# Side-chain changes in a minibinder against ribosome-recycling factor

The target is ribosome-recycling factor from Bifidobacterium longum.

Target sequence: MSLIDQAKEQMAKTVENTKENFSGIRTGRANPALLNGITVDYYGAPTPIKAVASIGVPEPRTLSVTPFDASQAGAVEKALRNSDLGISPNRDGNVIRLTMPELTEDRRKEYVKLAKGKAEDGKVAVRNIRRKTKETIDKAVKDGEMGEDEGDRLLKDLDKVTKSVTDEIDTLLETKQKEIMEV

Starting minibinder: SLPMTPSERRHLEELEANIRRLRARLREEERRHGRDGPGVREIRQDLADFQLAYRALMNHLRRRARRQ

The two are predicted to dock like this:
Amino acid sequence: MSLIDQAKEQMAKTVENTKENFSGIRTGRANPALLNGITVDYYGAPTPIKAVASIGVPEPRTLSVTPFDASQAGAVEKALRNSDLGISPNRDGNVIRLTMPELTEDRRKEYVKLAKGKAEDGKVAVRNIRRKTKETIDKAVKDGEMGEDEGDRLLKDLDKVTKSVTDEIDTLLETKQKEIMEV
Amino acid sequence: SLPMTPSERRHLEELEANIRRLRARLREEERRHGRDGPGVREIRQDLADFQLAYRALMNHLRRRARRQ
């Protein structure tokens, strides 16, 4: 694996981490992942809700939770009500609905600022990978392990990859900002 | 052989179906991306969650049967 391929792989991992950080910013859209970490007391075992209920998104801000076993509907509703979601479940027979509130304008601005910070952290990590890779290339040239023309070529390739990855992070941020502002 | 209500049987069948489905997905993802790919880890977590529910239900049913 070349030095540029290694840098690409490390930068791609940083992009994936940035995507994960963005997904943690709640935008008011329903997502089954919001229920990750909520457990139900299932025959004495704290059991993740996805293993005891089907989770659907019937409408953009609504989660539906349908227990596989109807006798467990009360336990599932209780777990949802007692969770840190801050949303009161609405039970209709065997289906439990969670409706996400729309963000206030002040909250949207706060989340845009948070997203900008997460994107900047990602770009810093990318620049650190570039710096370390450049140091390795420069050392190889100095030590005679690589010709000066080959070193120059690799540095140009590294700069192209770095720009491509930072542009990708900027695009992800723009998409997230639009999602938060709903514009 | 193990007594269970129709509701319990349906939930058991759902757990078994999900475990079977996730095992098939895991084999395919391991073939495509190797055993340490990030998608593989997520599928393993989901599989463990369904297996936990399966064991909890089976332990409950066995305890109840022993009391009868």

All structures and binding outcomes here come from computed models of the complex, not from measurements.

## Where helices 1 and 2 face the target

What does L52A, in the binder's helix 2, do to the starting design?

Prediction: The mutant scores about level with the template, meaning the best design so far, and is not kept. The binder's L52 only grazes the target's P46, T47 and P48, and alanine makes no steady contact, so the leucine seems to contribute little.

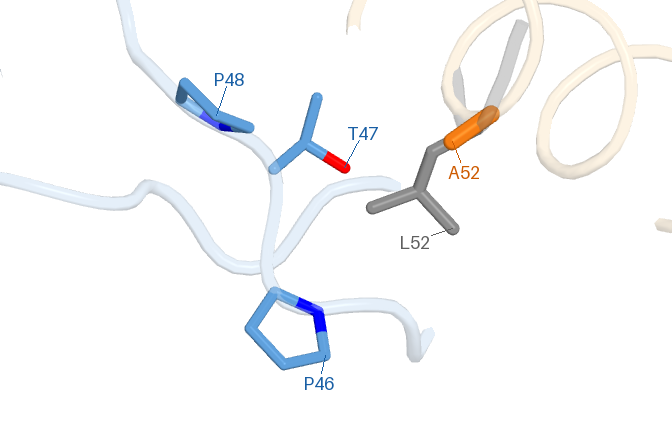
L52A beside the target's P46, T47 and P48, with the old side chain gray, the new one orange and target residues blue. Only one of the repeated predictions is pictured each time, with dashes for its possible hydrogen bonds; the text follows the consensus of the predictions, so the two can differ.

How does F50L, on the same helix, compare?

Prediction: It ranks lower. The binder's F50 rests against the target's A51, whereas the leucine mutant cannot be placed on the target with confidence. A smaller, nonaromatic side chain may cover too little of this surface.

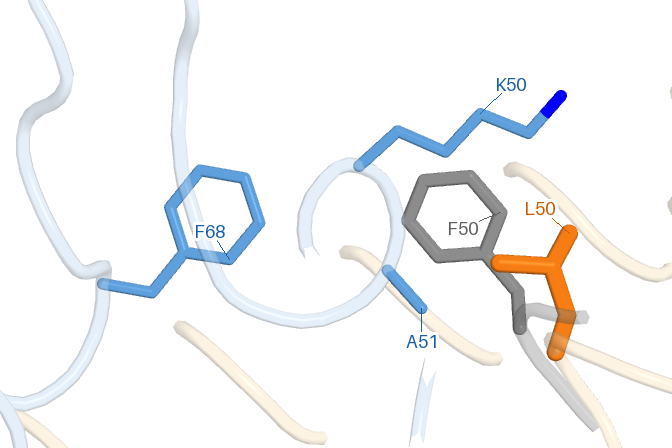
F50L with the target's K50, A51 and F68.

What follows from E14D in helix 1?

Prediction: Predicted affinity is lower. The binder's E14 lies against the target's F68, and with aspartate no reliable binding arrangement emerges. The charge is the same, so the shorter chain probably offers the ring too little surface.

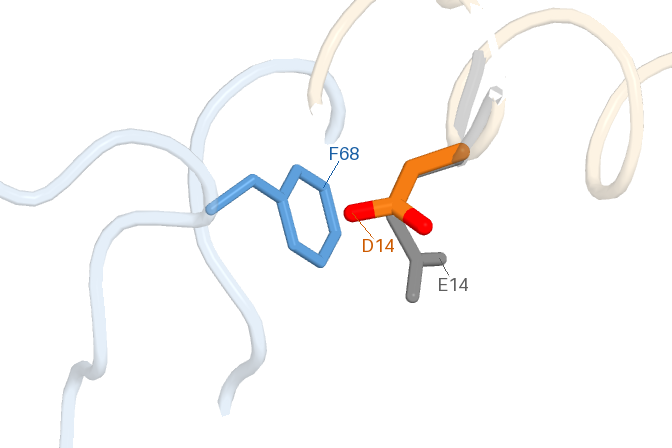
E14D with the target's F68.

Where does A53V, in helix 2, rank?

Prediction: It scores below the template. The binder's A53 sits against the target's Y42, and valine leaves the placement uncertain. Its branched side chain may need more room than this spot allows.

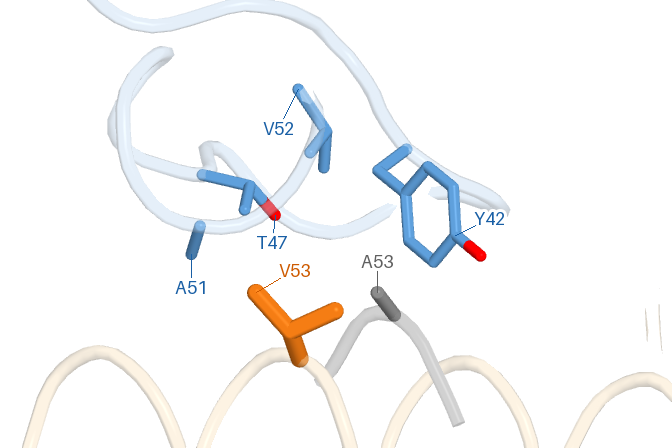
A53V among the target's Y42, T47, A51 and V52.

One turn further along, what is the effect of L57Q?

Prediction: The modelled interaction gets weaker. The binder's L57 touches the target's Y42 and Y43, while the glutamine mutant yields no dependable complex. A polar amide is presumably a poorer partner for these rings than a hydrophobic side chain.

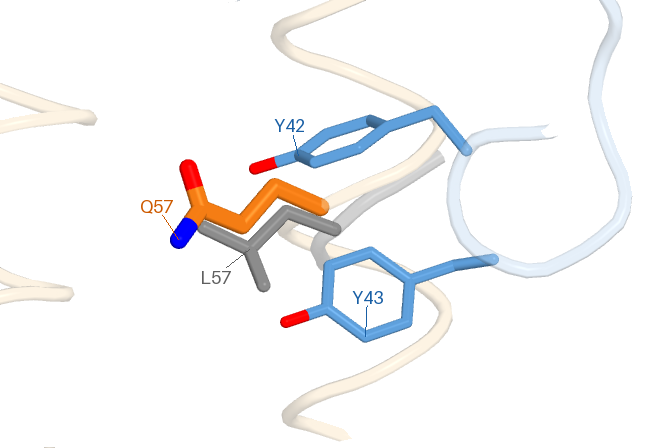
L57Q with the target's Y42 and Y43.

What happens with L15A in helix 1?

Prediction: Predicted affinity is essentially unchanged, and the starting design remains the template. The binder's L15 only brushes the target's A51, and alanine has no lasting contact. In this sequence, that light touch appears dispensable.

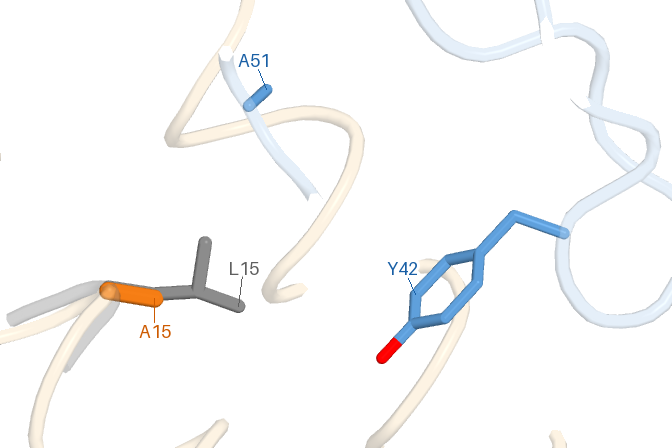
L15A with the target's Y42 and A51.

## The middle of helix 2

How does the binder fare with F50W?

Prediction: The modelled interaction gets stronger, and this mutant becomes the template. Where phenylalanine meets only the target's A51, tryptophan also reaches K50 and F68. Its broad ring system suits both a lysine's hydrocarbon stem and another aromatic ring. Together with the leucine result, this suggests that the site rewards a large, flat side chain.

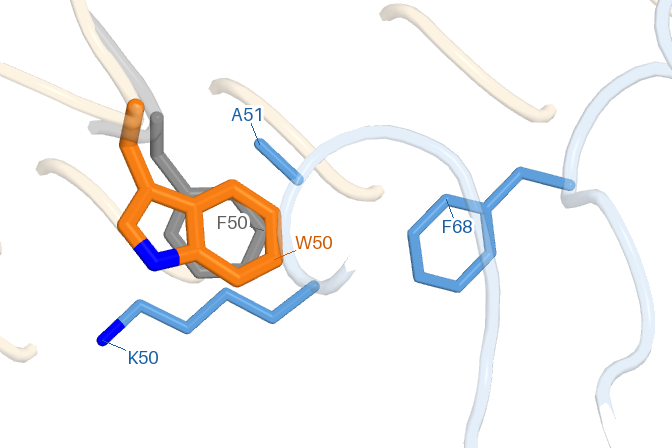
F50W with the target's K50, A51 and F68.

With the binder's W50 in place, what does D49N do?

Prediction: The mutant ranks lower. Both side chains touch the target's P48, but elsewhere the binder's L57 loses contact with the target's Y43. Removing a negative charge near the target's K50 may weaken their attraction and let the helix shift.

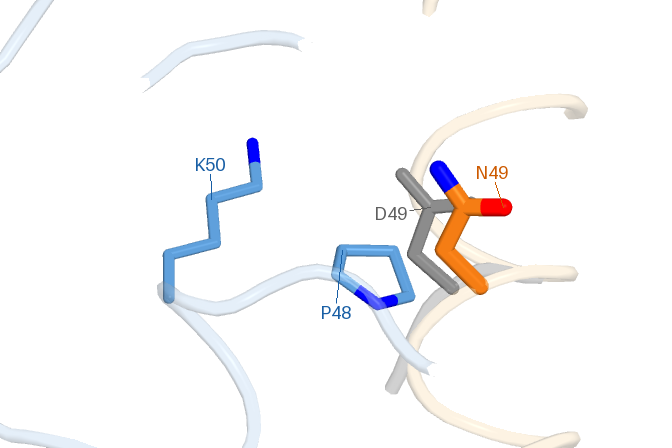
D49N with the target's P48 and K50.

What comes of A53L?

Prediction: Predicted affinity is far lower. Alanine fits against the target's Y42, but the leucine mutant finds no convincing position on the target. Valine and leucine are both hydrophobic and both score below alanine, which points to a limit on size.

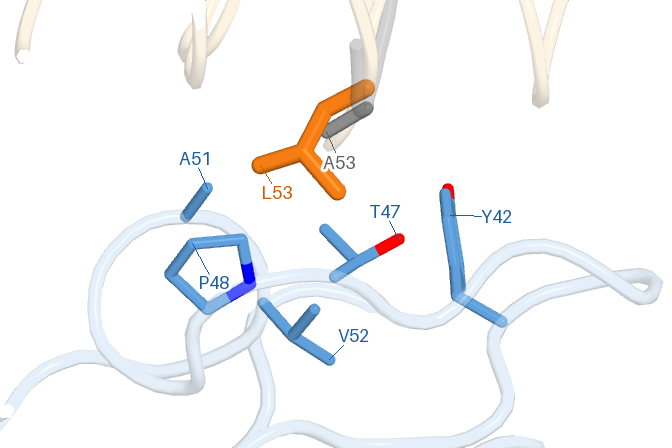
A53L laid onto the earlier design's pose, with the target's Y42, T47, P48, A51 and V52.

## Opposite the target's aromatic residues

How does E14M, in helix 1, score?

Prediction: It falls below the template. Methionine leans on the target's F68 just as glutamate does, so the contacts do not explain the drop. Hydrophobic character alone does not appear to improve this position.

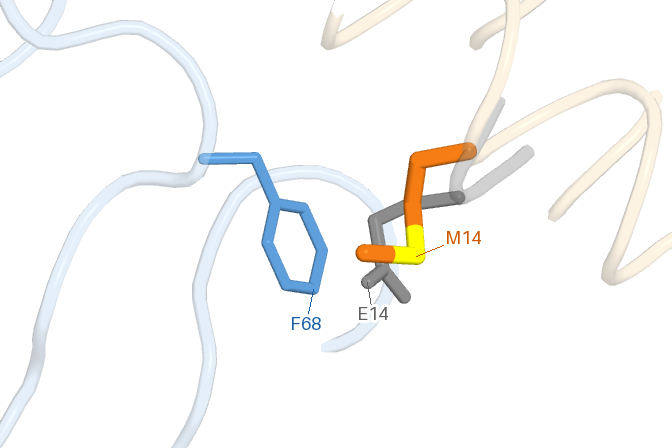
E14M with the target's F68.

What about E14I+A56V, with a change in each of helices 1 and 2?

Prediction: Predicted affinity is far higher, and both changes enter the template. The binder's I14 keeps the contact with the target's F68, while V56 retains alanine's contact with the target's Y42 and adds A45. Branched hydrophobic side chains may fit these nonpolar surfaces more closely, but neither change is tested alone, so the gain belongs to the pair.

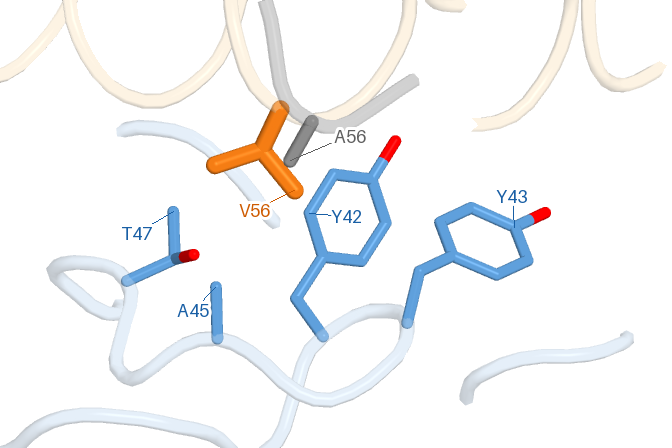
A56V with the target's Y42, Y43, A45 and T47.

## Along helix 1 and across to helix 2

What does A24R do in helix 1?

Prediction: The ranking hardly moves, and the template keeps alanine. Neither residue makes steady contact with the target, which probably explains why added length and positive charge matter so little.

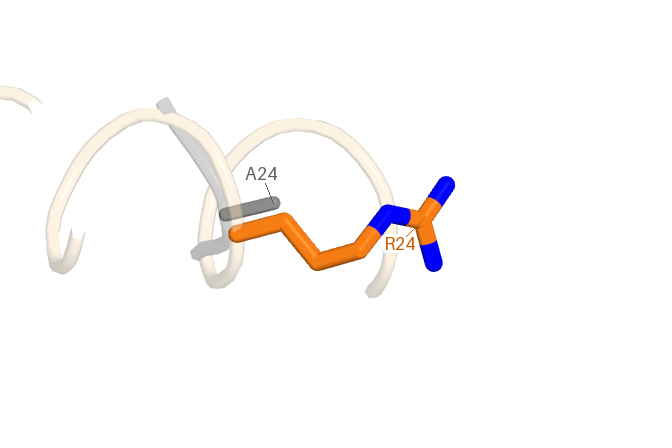
A24R, with no target residue close enough to be drawn.

How does L15A fare on the present template?

Prediction: This time the mutant ranks lower. The faint contact with the target's A51 again disappears. The binder's D46 and D49 also lose their salt bridges to the target's K50, and D49 no longer lies against that lysine, although the binder's S7 gains contact with the target's D69. L15 may help position the helices, so a change that is neutral in one background can be costly in another.

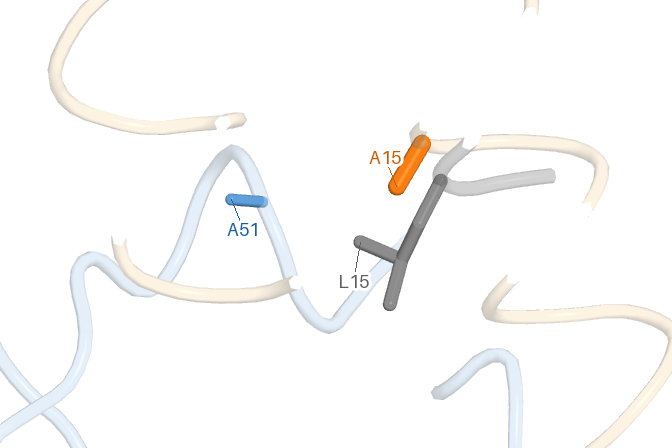
L15A with the target's A51.

In helix 2, what is the outcome of V56N?

Prediction: The modelled interaction gets much weaker. Asparagine still touches the target's Y42, but trades valine's contact with A45 for a hydrogen bond to T47. The binder's R63 also gains a hydrogen bond to the backbone of the target's Y43. These bonds apparently cannot repay the cost of putting a polar amide against a largely nonpolar patch.

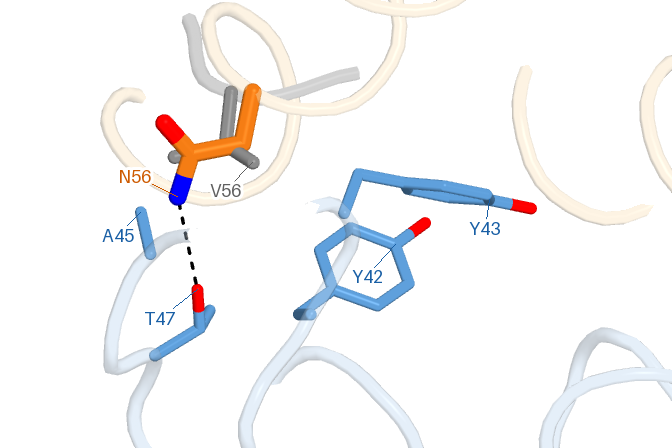
V56N with the target's Y42, Y43, A45 and T47.

## The N-terminal part of helix 1

Where does S7G rank?

Prediction: It scores above the template and is carried forward. The binder's S7 only skims the target's D69, and glycine has similarly faint contact with F68 and D69. These contacts hardly explain the gain, though removing the side chain might let the helix settle closer to that loop.

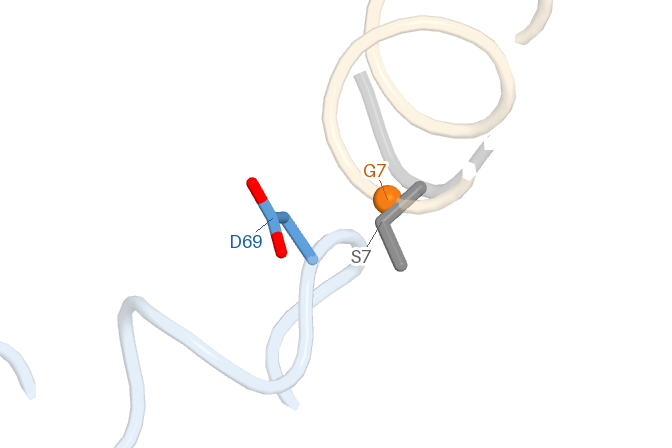
S7G with the target's D69.

What results from H11Y, one turn along?

Prediction: The mutant ranks far lower. Tyrosine preserves histidine's contacts with the target's Y42, V52 and F68, and the hydrogen bond to the A51 backbone, but loses the hydrogen bond to Y42. The binder's W50 also parts from the target's K50, and its L57 from the target's Y42. Histidine's compact ring, with two nitrogens, probably serves both hydrogen-bond partners in a way the longer tyrosine cannot.

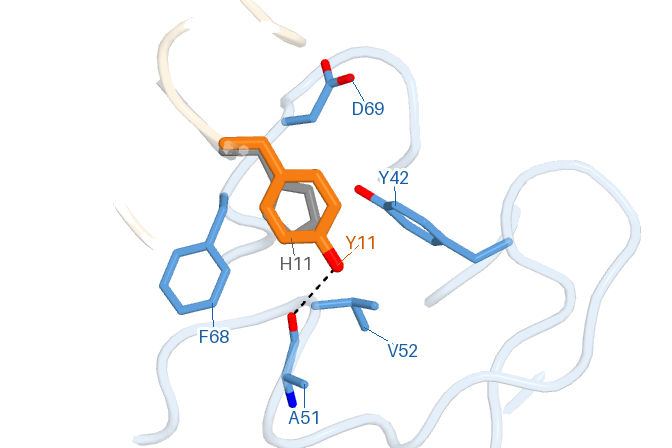
H11Y among the target's Y42, A51, V52, F68 and D69.

## The interface as a whole

The best design carries S7G+E14I+F50W+A56V. It ranks far above the starting design, and its interface is predicted with confidence.

Final sequence: SLPMTPGERRHLEILEANIRRLRARLREEERRHGRDGPGVREIRQDLADWQLAYRVLMNHLRRRARRQ

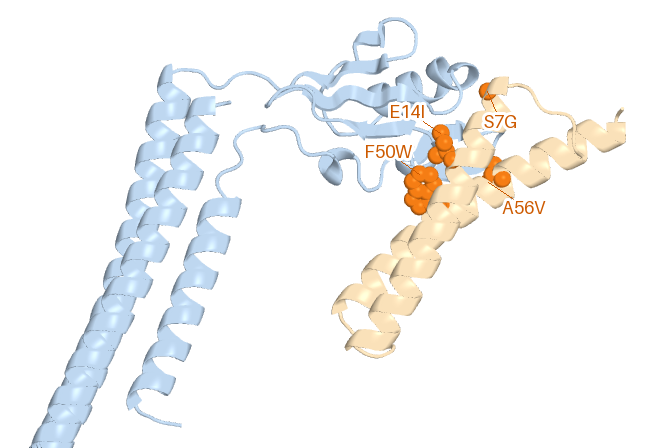
The whole final complex, with the target pale blue, the binder pale orange and the side chains that differ from the start as orange spheres.

The predictions favor a binder that covers the target's Y42, Y43 and F68 and sets acidic residues beside its K50. On the binder's helix 2, this means a broad aromatic ring at 50, little bulk at 53 and a hydrophobic side chain at 57. The binder's D46 and D49 form the salt bridges, and its H60 rests against the target's Y43. Valine at binder position 56 and isoleucine at 14 are favored as a pair.

On helix 1, the models prefer histidine at 11, hydrogen-bonded to the target's Y42 and A51 backbone, along with glycine at 7 and, in the later background, leucine at 15. In the final model, the binder's E8 also hydrogen-bonds to the target's Y43 and its R10 to the backbone of the target's F68, though neither position is tested.

The predictions disfavor leucine at binder position 50, valine or leucine at 53, polar amides at 56 or 57, asparagine in place of the acid at 49, aspartate or methionine at 14, and tyrosine at 11.